Target, a phage tail assembly protein from bacteria (possibly a single domain): MKESIQEIKLSEPLQFGTERIETLTFRKAKAKDFREMPITPNVGDLLNVAAKLTAQPYSVIDMLSPKDMAEVMKILGELMGDGPETGVKL

Starting antibody Fv, with each chain numbered sequentially: VH: QVQLVQSGAEVKKPGSSVKVSCKASGGTLDNYFVGWVRQAPGQGLEWVGSVIVYHDDTNYARKFQGRVTITADKSSNIAYMELTSLRFEDTAVYYCARGDTPGVRIGGTSVGYAMTVWGQGTTVTVSS VL: QSALTQPPSASGSPGQSVTISCTGTYNDVELINRISWYQQHAGKVPKLMIFEVSNRPSGVPDRFSGSKSGNTASLTVSGLQAEDEADYYCSSYDINDEYVVFGGGTKLTVL

Modelled complex:
Amino acid sequence: MKESIQEIKLSEPLQFGTERIETLTFRKAKAKDFREMPITPNVGDLLNVAAKLTAQPYSVIDMLSPKDMAEVMKILGELMGDGPETGVKL
Amino acid sequence: QVQLVQSGAEVKKPGSSVKVSCKASGGTLDNYFVGWVRQAPGQGLEWVGSVIVYHDDTNYARKFQGRVTITADKSSNIAYMELTSLRFEDTAVYYCARGDTPGVRIGGTSVGYAMTVWGQGTTVTVSS
Amino acid sequence: QSALTQPPSASGSPGQSVTISCTGTYNDVELINRISWYQQHAGKVPKLMIFEVSNRPSGVPDRFSGSKSGNTASLTVSGLQAEDEADYYCSSYDINDEYVVFGGGTKLTVL
């Protein structure tokens, strides 16, 4: 199996209730994860996909630092198959 | 402490449907997944399916695909499993269980989809 | 056929150690890396004993331990006690396909 699971170690771990979240693990994306995606997605739409792929509540993803959010957006770009020439900026 | 209380035992005819409820008290389902596991008499544990409550994201074991529907109602704190086109081999105890998702860590270690709180089970008997 | 294989039975005398194995039936080592163990006494609901190979939830005695080697995960019960007599199930999950699987179970008898 090729690279089917990606993991981010958060530079700023998150606190959710009594739990400390130090990593996010992304599963492979499926068509269902994009069912609500608009034709022209914004950053919020992409963060909602990240919540689904990491199995995190939306409120947890909302607490990402800007640095960690940038890493999340990079992984989403790779998972969506965007090439440099096609240029969807994430 | 969180507890899961399931609906009572059911006796059903082949070809009919059953809907089992699973109510959480002393805690919530909102930020968890709910798994459904069954156990036929004298047999082992078998996964039926699950819902990640906060995403309304369902997954079903292949053998149940098309016959099972799992839902959760956050406002009432109840999850449901409905199984249709019942057969004799569907006779089992059906458990609901609550767990964290793979991104959650306790002491730096992921809990995965480990099911930490279990309902008491609901016996479903399919007989003619 | 389950993706996880367990021996149907195991036994030991009080005070001894017993190890229960859980092997990836189709050699899926990633399943072995994410093993949980459940204990089920007769007529009772399952209880989580070990998660993610070797981690004990709060309240589980340290005489229950988990390990893995290659394509096999193991649950070791040391200092065996009469109340350890139960069925034990290994379980795992696939992150990408989002399924959960159980082994067939092992009946532990305390002699």

The site included a target stretch from A51 to Y58, which faced heavy-chain CDR-H2, and a basic patch of R27, K28, K30 and K32, which faced light-chain CDR-L3 and heavy-chain D57. CDR-H3 lay along the target strands around E19 to T23. All structures and binding outcomes here were computed predictions, not experimental measurements. Each design was built on the best one so far, the incumbent, and compared with it.

Heavy-chain Y54W, in CDR-H2, left the score about level with the starting design. Tryptophan rested against target A55, Q56 and P57 as tyrosine had, but its hydrogen bond went to the backbone of Q56 instead of A55. Heavy-chain H55 and T101 each lost a contact with target A55, and heavy-chain R105 lost its salt bridge to target E7. The larger ring was accommodated with no net benefit and was not kept.

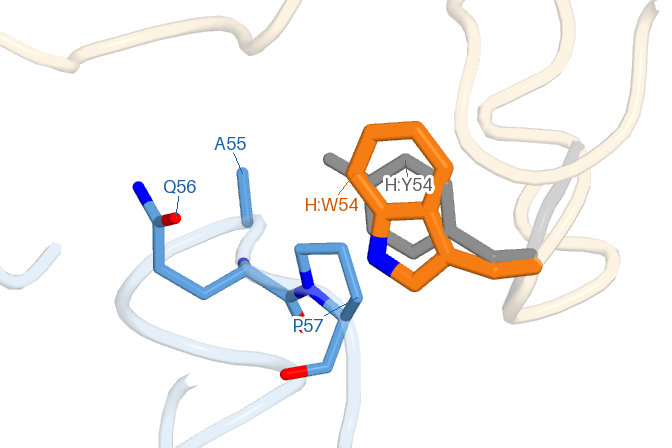
Heavy-chain Y54W beside target A55, Q56 and P57, with the old side chain in gray, the new one in orange and target residues in blue. The close-ups each come from a single predicted structure, whose polar contacts are dashed; some don't hold up in repeat predictions, and the text doesn't count them.

Heavy-chain Y54F was superior by the score and became the incumbent. Phenylalanine still covered target A55, Q56 and P57, while giving up the hydrogen bond to A55. The contact of heavy-chain H55 with target A55 and the bridge from heavy-chain R105 to target E7 also disappeared. These losses did not explain the gain, although a hydroxyl can cost more to strip of water than its hydrogen bond repays.

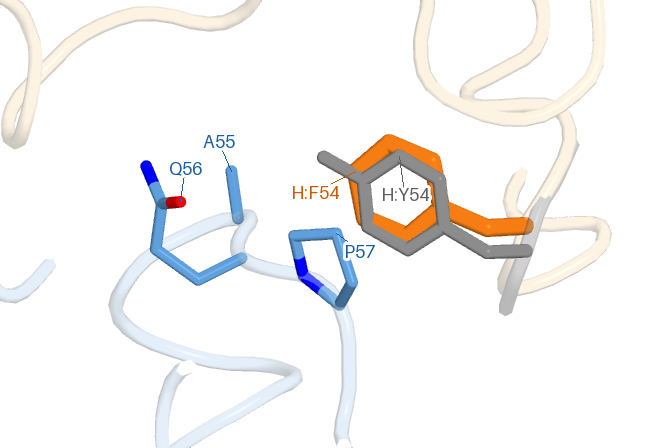
Heavy-chain Y54F with target A55, Q56 and P57.

Light-chain I95M/N96F, in CDR-L3, was far inferior to the incumbent. Isoleucine had lain against target I5 and R27, whereas methionine met T25 instead. Phenylalanine reached target Q6, R27, K28 and L79, but the backbone hydrogen bond to K30 was gone. Light-chain D97 and E98 also lost their salt bridges to target K28 and K32, respectively. Added bulk may have disturbed the loop's charge pairing, though neither edit was tested alone.

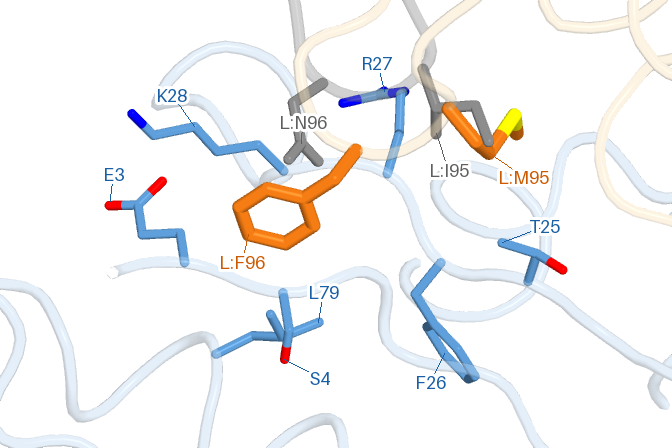
Light-chain I95M/N96F near target T25, R27, K28 and L79.

Heavy-chain H55D with light-chain D28Y also scored far below the incumbent. The histidine had hydrogen-bonded to the backbones of target A51 and Q56 while nestling against A51, K52 and Y58, and the CDR-L1 aspartate had formed a salt bridge with target K2. The variant could not be placed reliably on the target, so its contacts were unknown. Aspartate seemed a poor partner for backbone carbonyls, but the loss of either original residue could have contributed.

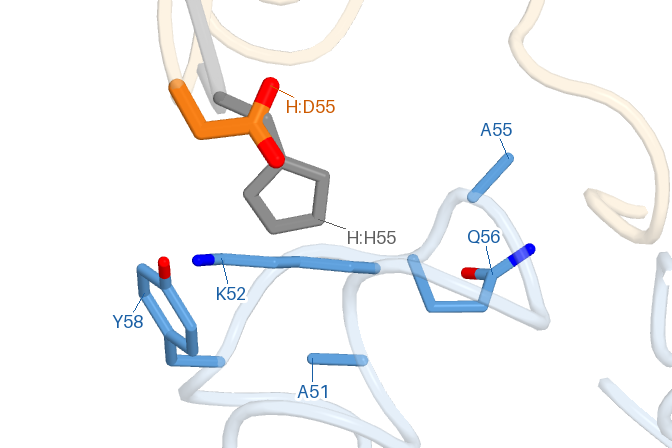
Heavy-chain H55D, laid onto the earlier design's pose, with target A51, K52, Q56 and Y58.

Heavy-chain D100Y, in CDR-H3, made no appreciable difference to the score. Neither aspartate nor tyrosine engaged the target consistently, so exchanging a charge for an aromatic ring offered little here. The incumbent was retained.

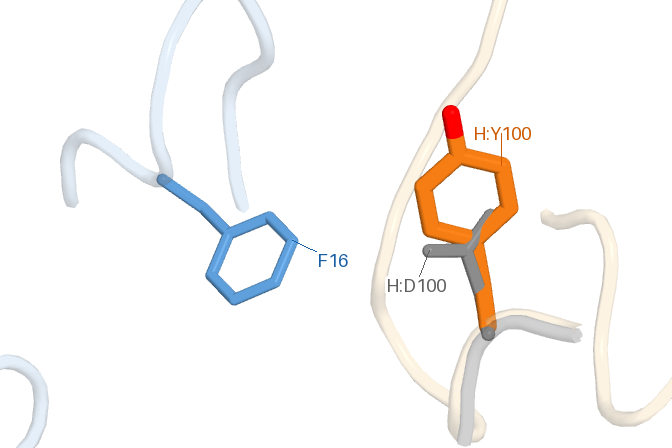
Heavy-chain D100Y with target F16.

With heavy-chain V104N, the score again stayed about the same. This CDR-H3 valine had only grazed target I21 and Q56, and asparagine formed a hydrogen bond to Q56. The new bond may simply have replaced one to water, and the edit was set aside.

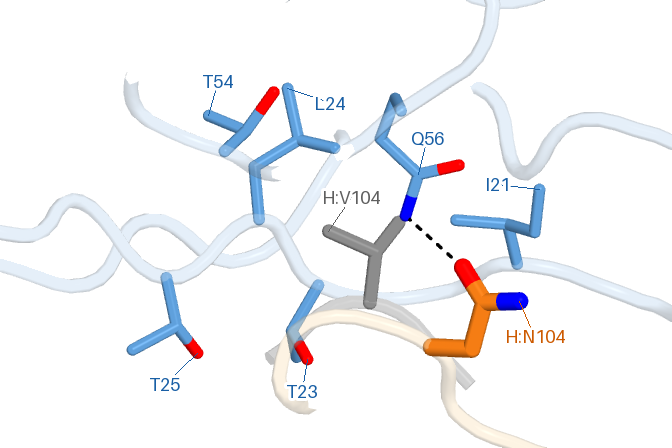
Heavy-chain V104N near target I21, T23 and Q56.

Light-chain V100F proved superior by the score and was carried forward. This CDR-L3 position made no lasting contact with the target before or after, so interface contacts did not account for the result. The larger hydrophobic side chain may have supported the loop or the pairing of the two chains.

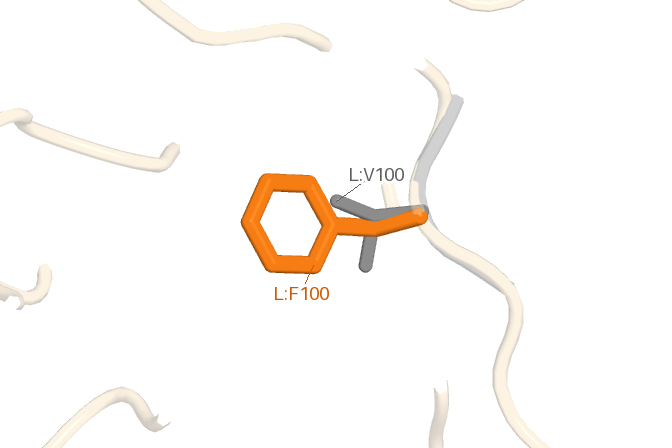
Light-chain V100F, with no target residue close enough to be drawn.

Heavy-chain H55S/T101F was inferior by a wide margin. Serine retained none of the histidine's contacts with target A51, K52, Q56 and Y58, although heavy-chain F54 now reached A51 and Y58. In CDR-H3, phenylalanine stayed against target A55 but lacked the threonine's hydrogen bond to that backbone. Both edits removed polar anchors from the same stretch, and their shares of the loss could not be separated.

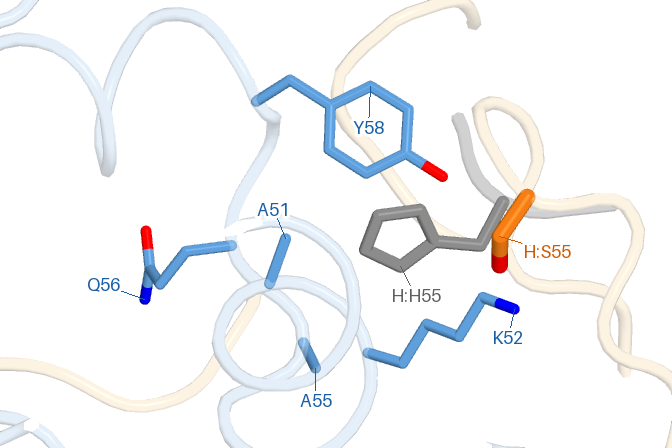
Heavy-chain H55S with target A51, K52, Q56 and Y58.

Heavy-chain G103T was roughly equal to the incumbent and was not adopted. Glycine had skimmed target R20 through T23, and threonine came similarly lightly against I21, T23, T25 and Q56. This part of CDR-H3 apparently had room for a small side chain, but threonine gained no firm contact.

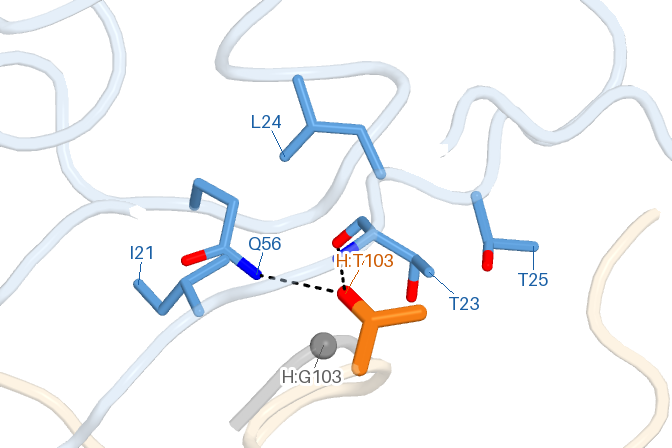
Heavy-chain G103T near target I21, T23, T25 and Q56.

By the score, heavy-chain H55N was far inferior. Asparagine lost both backbone hydrogen bonds and only brushed target A51, K52 and Y58, and a new contact between heavy-chain F54 and target Y58 did not compensate. As a single edit, this isolated the importance of H55. Polarity alone was evidently insufficient, probably because the imidazole supplied reach and a flat packing surface as well.

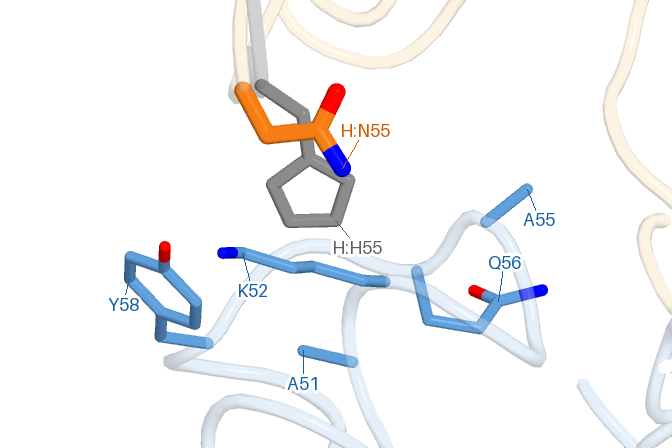
Heavy-chain H55N with target A51, K52, Q56 and Y58.

Heavy-chain P102G/I106V, both in CDR-H3, gave a superior score and became the incumbent. Glycine preserved the proline's backbone hydrogen bond to target Q56, and position 106 stayed clear of the target with either residue. The contacts at these positions thus left the gain unexplained. A more flexible loop may have settled better along the target strand, but neither edit could be credited alone.

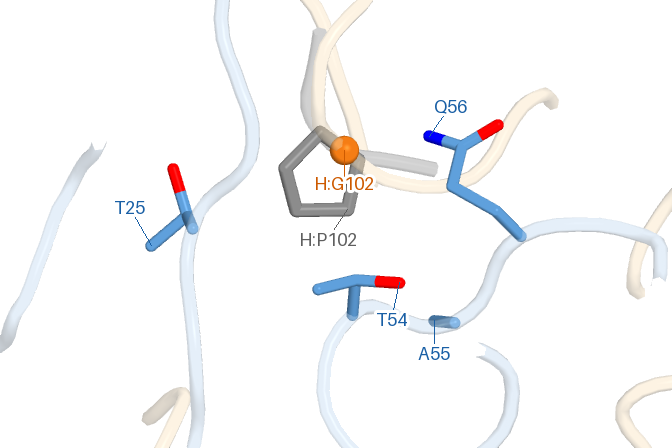
Heavy-chain P102G near target T54, A55 and Q56.

Heavy-chain G103N/R105Y produced no clear change in score. Asparagine replaced the glycine's backbone hydrogen bond to target E22 with bonds to T23 and T25, and also touched L24. Tyrosine kept the arginine's backbone bond to target R20 and its contact with E22, losing both the E22 salt bridge and an unfavorable approach to target K9. Gains and losses may have cancelled, and the incumbent stood.

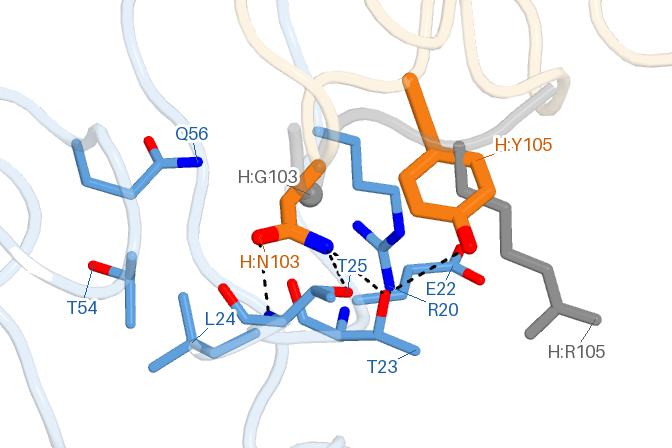
Heavy-chain G103N/R105Y along target R20, E22, T23 and T25.

Light-chain E98D was markedly inferior by the score. This CDR-L3 glutamate had lain along target R27 and formed salt bridges with R27, K30 and K32. Aspartate, one methylene shorter, kept the bridges to R27 and K30 but lost K32 and the packing against R27. Light-chain N96 also lost its backbone bond to target K30. Since the charge was unchanged, the basic patch appeared to require the reach of glutamate.

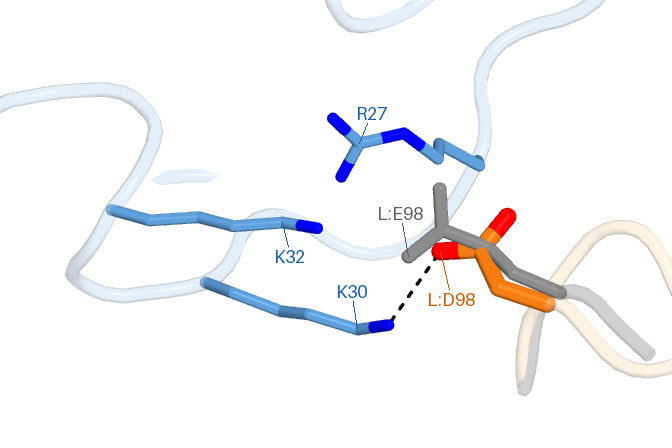
Light-chain E98D with target R27, K30 and K32.

Heavy-chain F54L/Y113M fell far short of the incumbent's score. Leucine touched only target P57, where phenylalanine had also covered A55 and Q56. At CDR-H3 position 113, methionine lost the tyrosine's marginal contact with target A55. The reduced coverage at position 54 was the likelier cause, consistent with the acceptance of three aromatic residues there, although F54L was not tested alone.

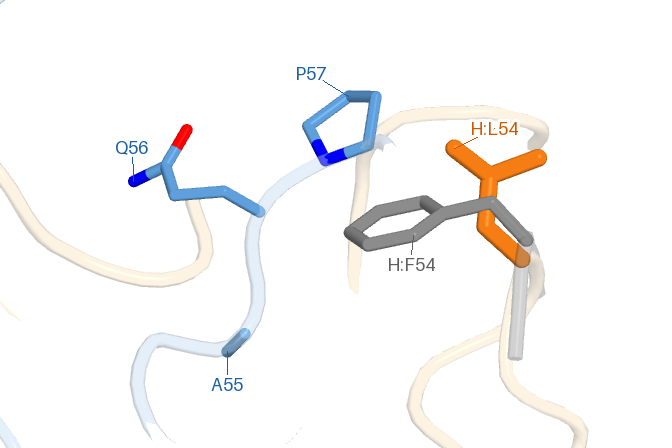
Heavy-chain F54L with target A55, Q56 and P57.

Heavy-chain Y113R scored on a par with the incumbent and was not kept. Arginine, like tyrosine, lay just within reach of target A55. Tolerance of so different a side chain suggested that this position was peripheral, and supported attributing the preceding loss mainly to F54L.

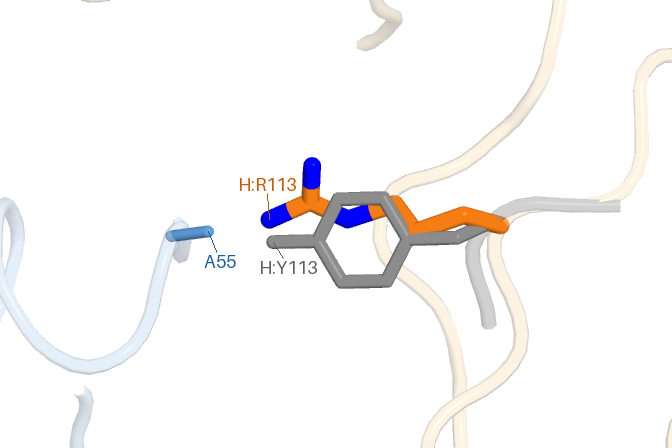
Heavy-chain Y113R with target A55.

Light-chain N96H was neither superior nor inferior to any clear degree. Histidine preserved the asparagine's hydrogen bonds to target K28 and K30, added bonds to the backbones of E3 and S4, and lay against E3, I5 and R27. These extra contacts brought no predicted benefit, perhaps because the target's N-terminal segment was mobile. Asparagine was retained.

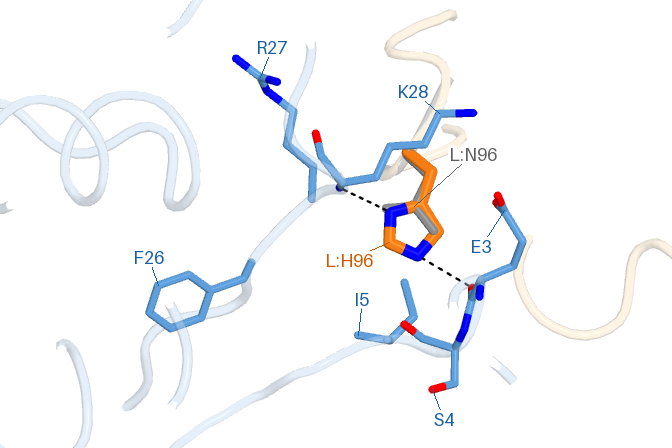
Light-chain N96H near target E3, S4, I5, R27 and K28.

Combining heavy-chain H55Y with light-chain E30G gave a far inferior score. Tyrosine kept the histidine's hydrogen bonds and spread further over target A55 and Q56, but heavy-chain F54 lost its contacts with those two residues. In CDR-L1, glycine removed the glutamate's contact with target I5. The larger ring may have crowded out its neighbor, though the light-chain edit could also have been responsible.

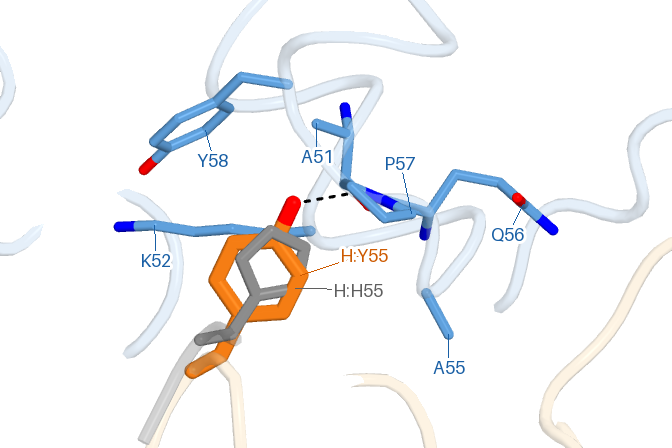
Heavy-chain H55Y with target A51, K52, A55, Q56 and Y58.

Heavy-chain Y32R, in CDR-H1, was strongly inferior by the score. Tyrosine had made only slight contact with target E19, whereas arginine formed a salt bridge with it, so the contacts did not explain the loss. The aromatic ring may have supported the surrounding antibody loops in a way that an exposed ion pair could not replace.

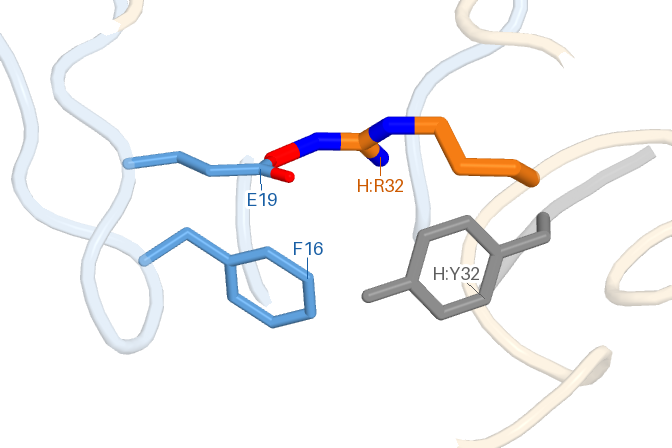
Heavy-chain Y32R with target F16 and E19.

The best design overall carried heavy-chain Y54F/P102G/I106V and light-chain V100F. It was far superior to the start by the score, and its interface was predicted with confidence.

Final sequence: VH: QVQLVQSGAEVKKPGSSVKVSCKASGGTLDNYFVGWVRQAPGQGLEWVGSVIVFHDDTNYARKFQGRVTITADKSSNIAYMELTSLRFEDTAVYYCARGDTGGVRVGGTSVGYAMTVWGQGTTVTVSS VL: QSALTQPPSASGSPGQSVTISCTGTYNDVELINRISWYQQHAGKVPKLMIFEVSNRPSGVPDRFSGSKSGNTASLTVSGLQAEDEADYYCSSYDINDEYFVFGGGTKLTVL

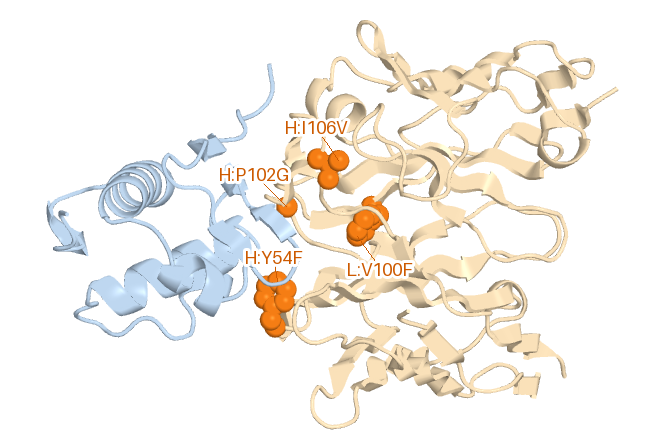
The final complex, with the target in pale blue, the antibody in pale orange and side chains that differ from the start as orange spheres.

The predictions favored a binder that held two parts of this target. Over target A51 to Y58, they favored an aromatic ring at heavy-chain 54, best as phenylalanine, beside a histidine at 55 that combined packing with hydrogen bonds to the target backbone. Heavy-chain T101 and G102 added further hydrogen bonds there. At the basic patch, they favored the full length of glutamate at light-chain 98, accompanied by light-chain D97 and heavy-chain D57, with isoleucine at light-chain 95 and a polar residue at 96. Away from direct contact, light-chain F100 was preferred, as was heavy-chain V106 when paired with G102.

The predictions argued against replacing heavy-chain H55 with a small polar residue, shortening light-chain E98 or exchanging heavy-chain Y32 for arginine. Less certainly, because the edits were paired, they disfavored leucine at heavy-chain 54, tyrosine at heavy-chain 55 and the methionine and phenylalanine combination at light-chain 95 and 96. Additional hydrogen bonds or salt bridges around the edge of the site did not by themselves improve predicted binding.